# Nanobody recognition of a LysR family regulator: a greasy patch among charges

The target is a LysR family transcriptional regulator from Bacillaceae; proteins of this family are bacterial DNA-binding regulators. The site poses a mixed chemical problem. Isoleucines and a phenylalanine form a greasy patch that wants to be covered, while lysine, arginine and glutamate side chains nearby want partners of opposite charge. A binder must satisfy both within a small area.

The binder is a nanobody (VHH), and its loops CDR1, CDR2 and CDR3 make the contacts. The structures and the rankings described here were all computed from modelled interfaces; nothing was measured, and real binding is unknown.

Target sequence: MNFDQMEHIVTVANEKSITKAADKLYISTSGLSQSITQLEMELGIKIFNRSKKNITPTFEGEIVISTASTILKNINEMNNKLSYYKNDNELHLKIYIAPTFFYPLQEFMVKFHLEKKKSNF

Starting nanobody sequence: QVQLAETGGGLVQPGGARTLSCAASESILVMDELGWYRQAPGKPRELVAEIKRDGTLEYGDSLKGRFTISRDNAANTVNLQMNNLAPEDTALYYCNAEYGTLAEDLEYWGQGTQVTVSS

Co-folded model of the target and the binder:
Amino acid sequence: MNFDQMEHIVTVANEKSITKAADKLYISTSGLSQSITQLEMELGIKIFNRSKKNITPTFEGEIVISTASTILKNINEMNNKLSYYKNDNELHLKIYIAPTFFYPLQEFMVKFHLEKKKSNF
Amino acid sequence: QVQLAETGGGLVQPGGARTLSCAASESILVMDELGWYRQAPGKPRELVAEIKRDGTLEYGDSLKGRFTISRDNAANTVNLQMNNLAPEDTALYYCNAEYGTLAEDLEYWGQGTQVTVSS
């Protein structure tokens, strides 16, 4: 499970609509659906009940979504704390927050930060 | 993405029994429907048996009582027990899985395993 997949399932759960969630994430509905399908296959569970009118979490899906929401919250809190101590790097922290949700790998985040700034990060 | 592999086919005597097994490359627990279909030469493909994720079963009209579908979650397989086989049961047997995404329904098929009942 990666950070993009975490953001995808949390956004679908919040919007209760794949179309609205895809719009909010700036991706296609097919792309969002494929991302969630890959995660469901990886975990061996259904995350959402499919209905023509409603999207609701499964029992197992609520566990995954709740966990994903907590992880994303903790990452955001980490970035907020770093901004508090590094006000001259406010632009760098905003780049970190924005790309984090669309650049899923921790390795990418570390590489991107190190290559762009040559800072103490 | 899901690959299905059937085993257990072959030659069998009339009145005999045989178990077909379908191994899946992804968890069978996420599939909305799992089933067995068959096609005899010159005939359309027909339902043999299916099992839904909630355990609901369906059988082809002429096959109930002789054929039993089951799933083995630990082995990640879907099995078909066939009893009292007759020459008219000679066919290529296919494993099938259906998975509903949030956008569309996906369908997966195995290559099939031949069951031949001697006359």

Residues are numbered sequentially along each chain, not by an antibody scheme. In the starting model, Leu102 of CDR3 covered the target's Ile18, Ile36, Phe48 and Ile55. Around it, the binder's Asp32 and Asp105 formed salt bridges with the target's Lys46 and Arg50. Each mutant was compared with the baseline, meaning the best-ranked design so far.

## The Tyr99 and Thr101 side of CDR3

The first mutant combined R53L + Y99F, and it ranked far worse than the baseline, which stayed in place. In the baseline, Arg53 of CDR2 lay against the target's Lys46, while Tyr99 touched Thr37, Met41 and Lys46 and hydrogen-bonded to Glu40. The mutant had no reliable modelled placement, so its new contacts cannot be described. Both mutations removed polar groups, which may have mattered, but the pair cannot be separated here.

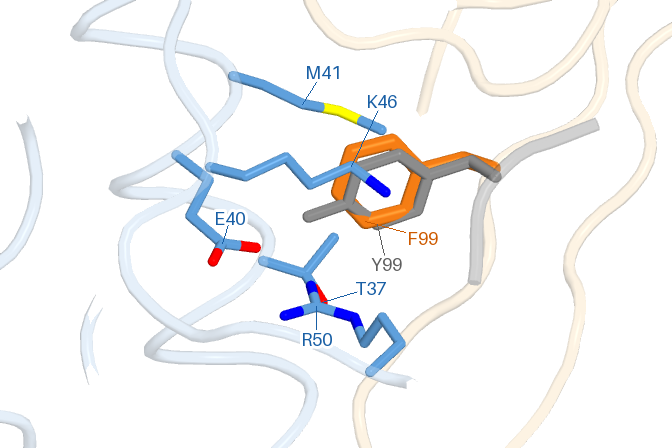
Close-up of Y99F, with the old side chain in gray, the new one in orange and the target's Thr37, Glu40, Met41, Lys46 and Arg50 in blue. In every panel, a dashed line is a polar contact in that particular model; a bond that most other predictions lack is treated as absent in the text.

Next came T101E, which also ranked far worse and was not kept. Thr101 had hydrogen-bonded to the target's Ser33. Glutamate is larger and negatively charged, and the model found no dependable position for it; the added size and charge probably suited this spot poorly.

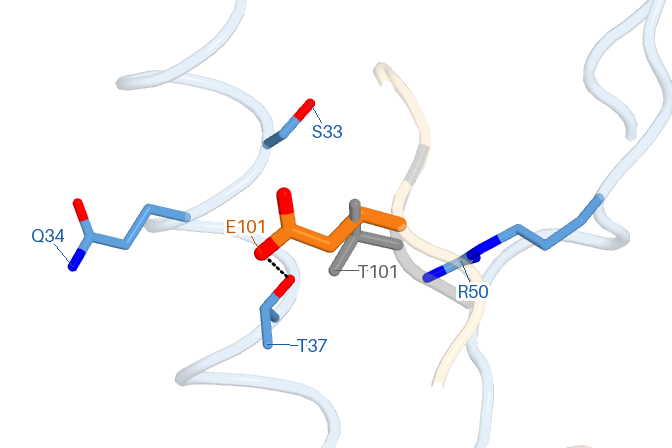
Close-up of T101E, with the target's Ser33, Gln34, Thr37 and Arg50.

The mutant V30E + Y99S was predicted to strongly destabilize the complex, so the baseline was unchanged. Val30 of CDR1 had rested against the target's Met41, Gly44 and Ile45, and Tyr99 had made the contacts described above. Again the modelled placement was unreliable. One mutation put a charge into a mostly nonpolar contact and the other removed an aromatic ring; either could have contributed.

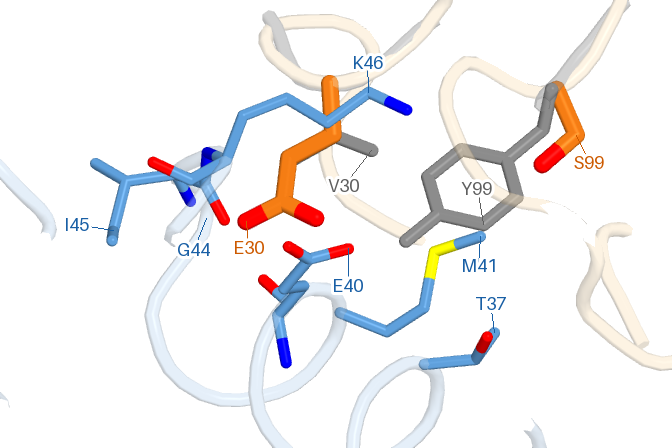
Close-up of Y99S and V30E laid onto the earlier design's pose, with the target's Thr37, Glu40, Met41, Gly44, Ile45 and Lys46.

Y99F was then tested alone. It ranked worse, though not by the large margin seen when R53L accompanied it, and the baseline held. Phenylalanine keeps the aromatic ring but lacks tyrosine's hydroxyl, so a lost hydrogen bond to the target's Glu40 is a plausible reason. The mutant's own pose was too uncertain to confirm it.

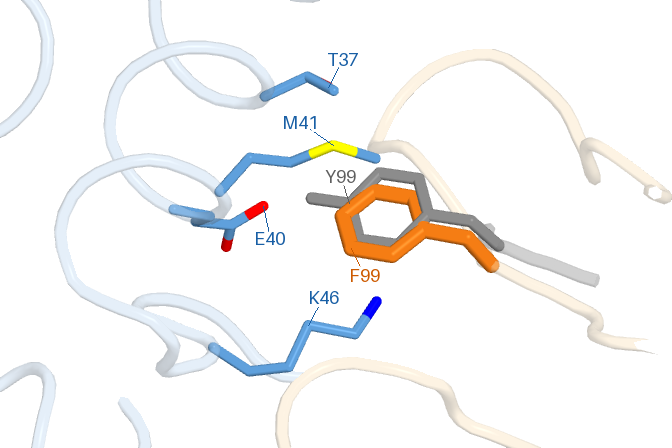
Close-up of Y99F as a single mutation, with the target's Thr37, Glu40, Met41 and Lys46.

## The start of CDR1 and position 103

E26S, at the start of CDR1, ranked better and became the new baseline. Glu26 had lain against the target's Met41, whereas Ser26 made only slight contact with it. The gain therefore did not come from more contact at this position. Removing a charge from beside a nonpolar methionine may have helped.

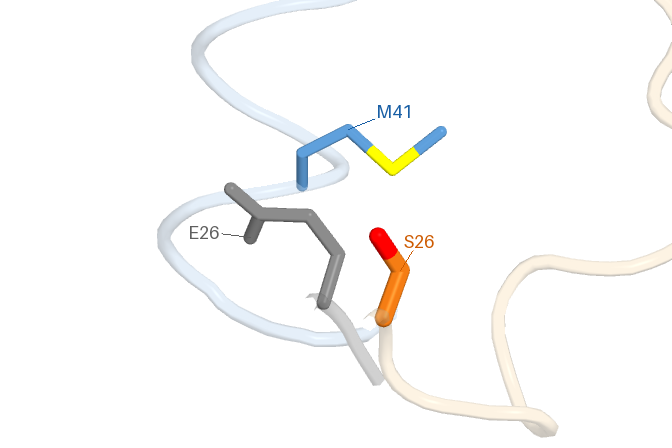
Close-up of E26S, with the target's Met41.

In CDR3, A103P ranked far worse, and the E26S design remained the baseline. Ala103 had only light contact with the target's Ser33 and Arg50, so little side-chain contact was at stake. Proline restricts the backbone, which is a likely reason for the loss, but the mutant's placement was not reliable enough to show what moved.

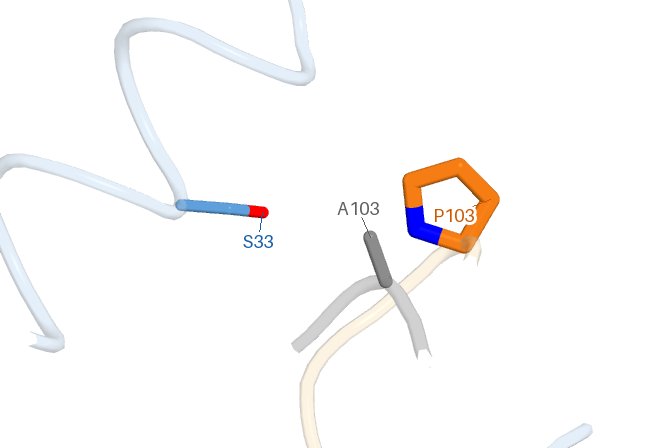
Close-up of A103P, with the target's Ser33.

At the same position, A103V was predicted to stabilize the complex and was carried forward. The small alanine had made only light contact, while Val103 sat firmly against the target's Ser33. The larger side chain probably filled space that alanine left open.

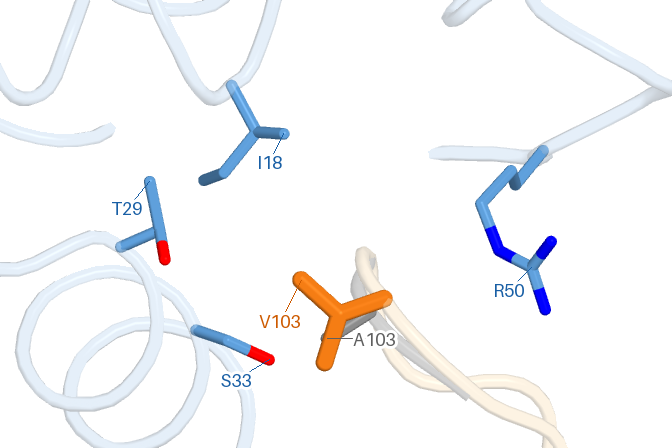
Close-up of A103V, with the target's Ile18, Thr29, Ser33 and Arg50.

## The Leu102 patch and its neighbour Thr101

The mutant L29F + L102V ranked worse, and the baseline stayed. Phe29 of CDR1 gained contact with the target's Ile45, where Leu29 had only grazed Gly44 and Lys46. Val102 kept Ile18, Ile36 and Phe48 and added Ser33, but it lost Ile55 and the backbone hydrogen bond that residue 102 had made to Arg50. Elsewhere, Arg53 gained a hydrogen bond to the target's Asn49, and Ser27 lost one to the backbone of Gly44. Valine's smaller size may explain the weaker cover, though L29F could also have played a part.

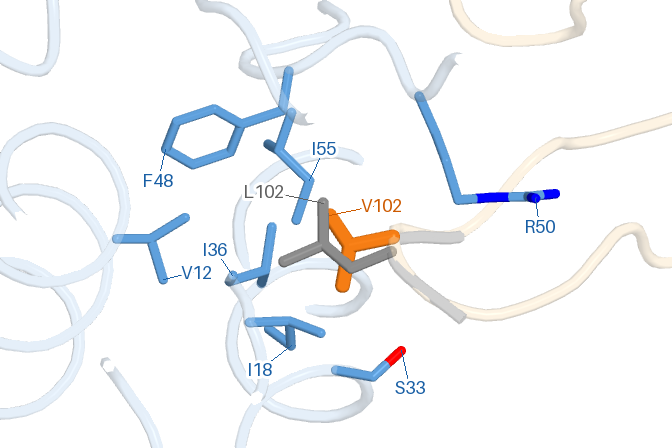
Close-up of L102V, with the target's Val12, Ile18, Ser33, Ile36, Phe48, Arg50 and Ile55.

T101V ranked far worse and was dropped. By this stage, the contact modelled for Thr101 was a backbone hydrogen bond to the target's Arg50, which a side-chain change need not remove. Valine is close to threonine in size but lacks its hydroxyl, so lost polarity is a possible reason. The contacts themselves do not explain so large a drop, and the mutant had no trustworthy pose.

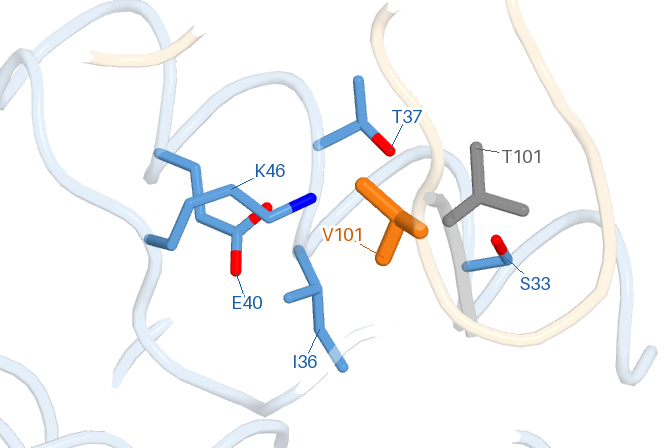
Close-up of T101V, with the target's Ser33, Ile36, Thr37, Glu40 and Lys46.

L102I, tested alone, also ranked worse, leaving the baseline as it was. Ile102 still touched the target's Ile18, Phe48 and Ile55 and gained Ser33, but it lost Ile36 and the backbone hydrogen bond to Arg50. Isoleucine is as nonpolar as leucine and about as large, so the difference probably lay in side-chain shape.

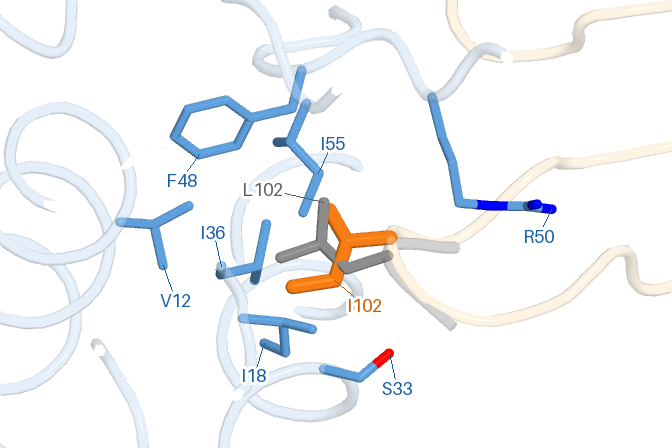
Close-up of L102I, with the target's Val12, Ile18, Ser33, Ile36, Phe48, Arg50 and Ile55.

## The middle of CDR3 and its surroundings

E98L + G100L ranked better, and both mutations entered the baseline. The contacts do not explain the gain: residue 98 had no steady contact with the target before or after, and residue 100 kept its backbone hydrogen bond to the target's Lys46. Nor can the credit be divided between the two.

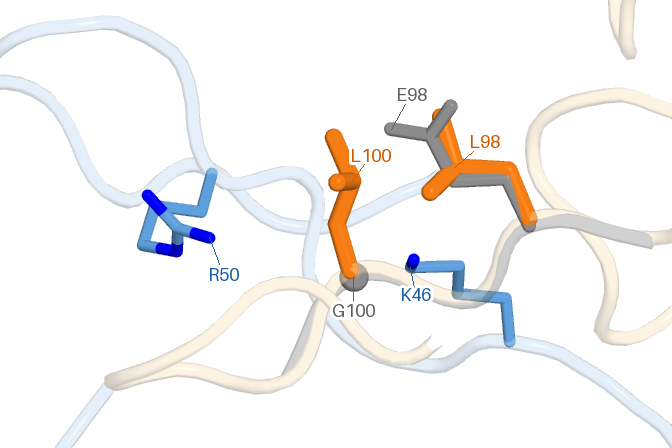
Close-up of G100L and E98L, with the target's Lys46 and Arg50.

V30S + L102D was predicted to strongly destabilize the complex and was not adopted. Val30 had touched the target's Met41, Gly44 and Ile45, and Leu102 had covered the greasy patch. No reliable placement emerged for the mutant. A charged aspartate is a poor match for Ile18, Ile36, Phe48 and Ile55, although the loss of valine may have added to the damage.

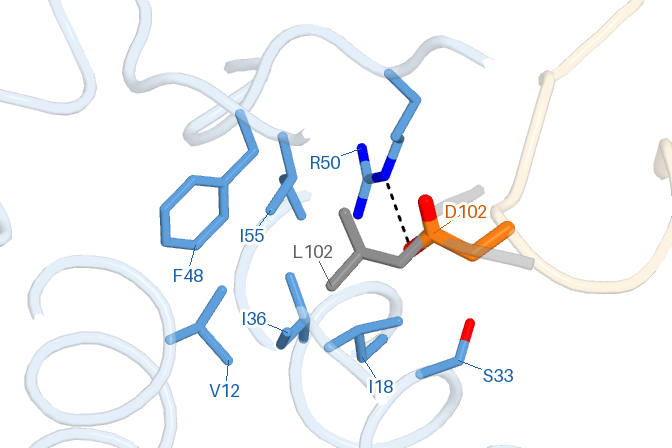
Close-up of L102D, with the target's Val12, Ile18, Ser33, Ile36, Phe48, Arg50 and Ile55.

T101Q ranked worse, and the baseline was retained. Gln101 kept the backbone hydrogen bond to the target's Arg50, touched Ser33 and hydrogen-bonded to Thr37, while Val103 gained contact with Ile18. Against this, Arg53 lost its salt bridge with Glu60, and Leu102 lost its backbone hydrogen bond to Arg50. The longer side chain may have gained local contacts at the expense of others.

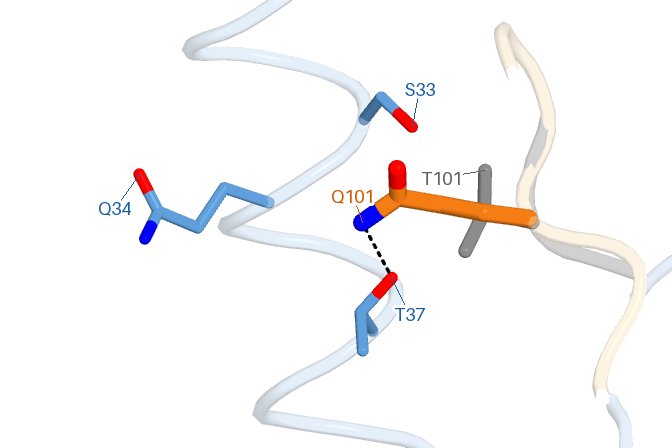
Close-up of T101Q, with the target's Ser33, Gln34 and Thr37.

L100P ranked far worse, so Leu100 stayed. The backbone hydrogen bond to the target's Lys46 survived, but three other interactions disappeared: the salt bridges from Asp32 to Lys46 and from Arg53 to Glu60, and the hydrogen bond from Tyr99 to Thr37. New contacts from Val2 to Met41 and from Val30 to Lys46, plus a hydrogen bond from Arg53 to Asn49, did not make up for them. Proline's rigidity may have disturbed the loop.

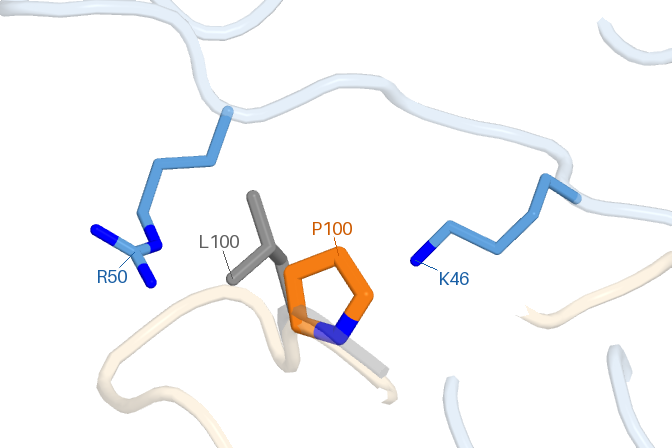
Close-up of L100P, with the target's Lys46 and Arg50.

## CDR1 contacts and the Glu104 end of CDR3

S27T + V30M ranked worse and did not replace the baseline. Thr27 still touched the target's Gly44 but lost the hydrogen bond that Ser27 had made to its backbone. Met30 touched Glu40 and Met41, giving up Gly44 and Ile45, and Tyr99 lost its contact with Met41. The bulkier side chains may have fitted less well, but the two effects cannot be separated.

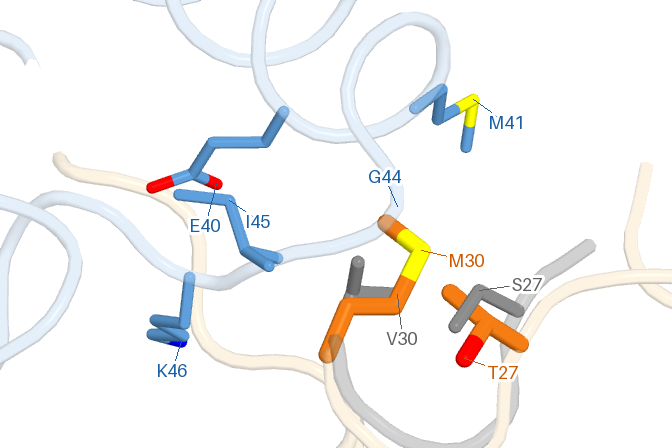
Close-up of V30M and S27T, with the target's Glu40, Met41, Gly44, Ile45 and Lys46.

E104W was predicted to destabilize the complex, and the baseline was kept. Glu104 had made a backbone hydrogen bond to the target's Arg50. Trp104 rested on Ser30 instead, and both that bond and the one from Leu102 to Arg50 were lost. The bulk of tryptophan probably cost more than its new contact returned.

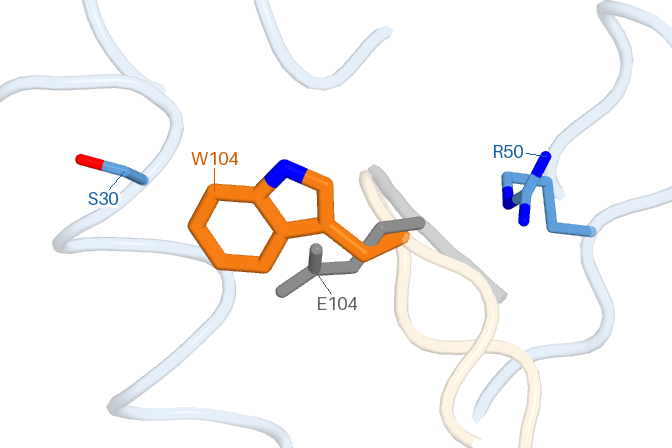
Close-up of E104W, with the target's Ser30 and Arg50.

## The final design

The best-ranked design carried E26S + E98L + G100L + A103V and ranked far better than the starting nanobody.

Final nanobody sequence: QVQLAETGGGLVQPGGARTLSCAASSSILVMDELGWYRQAPGKPRELVAEIKRDGTLEYGDSLKGRFTISRDNAANTVNLQMNNLAPEDTALYYCNALYLTLVEDLEYWGQGTQVTVSS

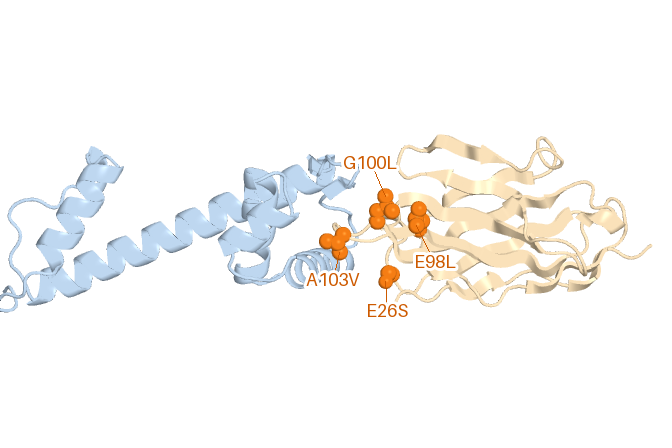
The whole final complex, with the target in pale blue, the binder in pale orange and the side chains that differ from the start as orange spheres.

## What this target wants from a binder

The predictions favored leucine at position 102, over the target's Ile18, Ile36, Phe48 and Ile55. Isoleucine ranked worse there on its own, as did valine and aspartate in paired mutants. Position 99 favored tyrosine, whose ring and hydroxyl both appeared useful beside Thr37, Glu40 and Met41. Position 101 favored threonine: glutamate, valine and glutamine all ranked worse, even though glutamine gained contacts.

At 103, a modest nonpolar side chain was favored beside Ser33, with valine above alanine and proline far below. Leucine at 100 came in together with E98L, so its own benefit is unproven, but proline there was clearly disfavored. Serine was preferred to glutamate at 26, and glutamate to tryptophan at 104.

Valine at 30 suits the nonpolar surface of Met41 and Ile45, yet its replacements were tested only alongside other mutations. Asp32 and Asp105, which pair with Lys46 and Arg50, were never changed. They are sensible to keep on grounds of charge, as is Arg53 near Glu60, though R53L was tried only with Y99F. Overall, the predictions favored covering the greasy patch with leucine, keeping the charged partners around it, and avoiding proline in the middle of CDR3, charge over the patch and bulk where the fit is already close.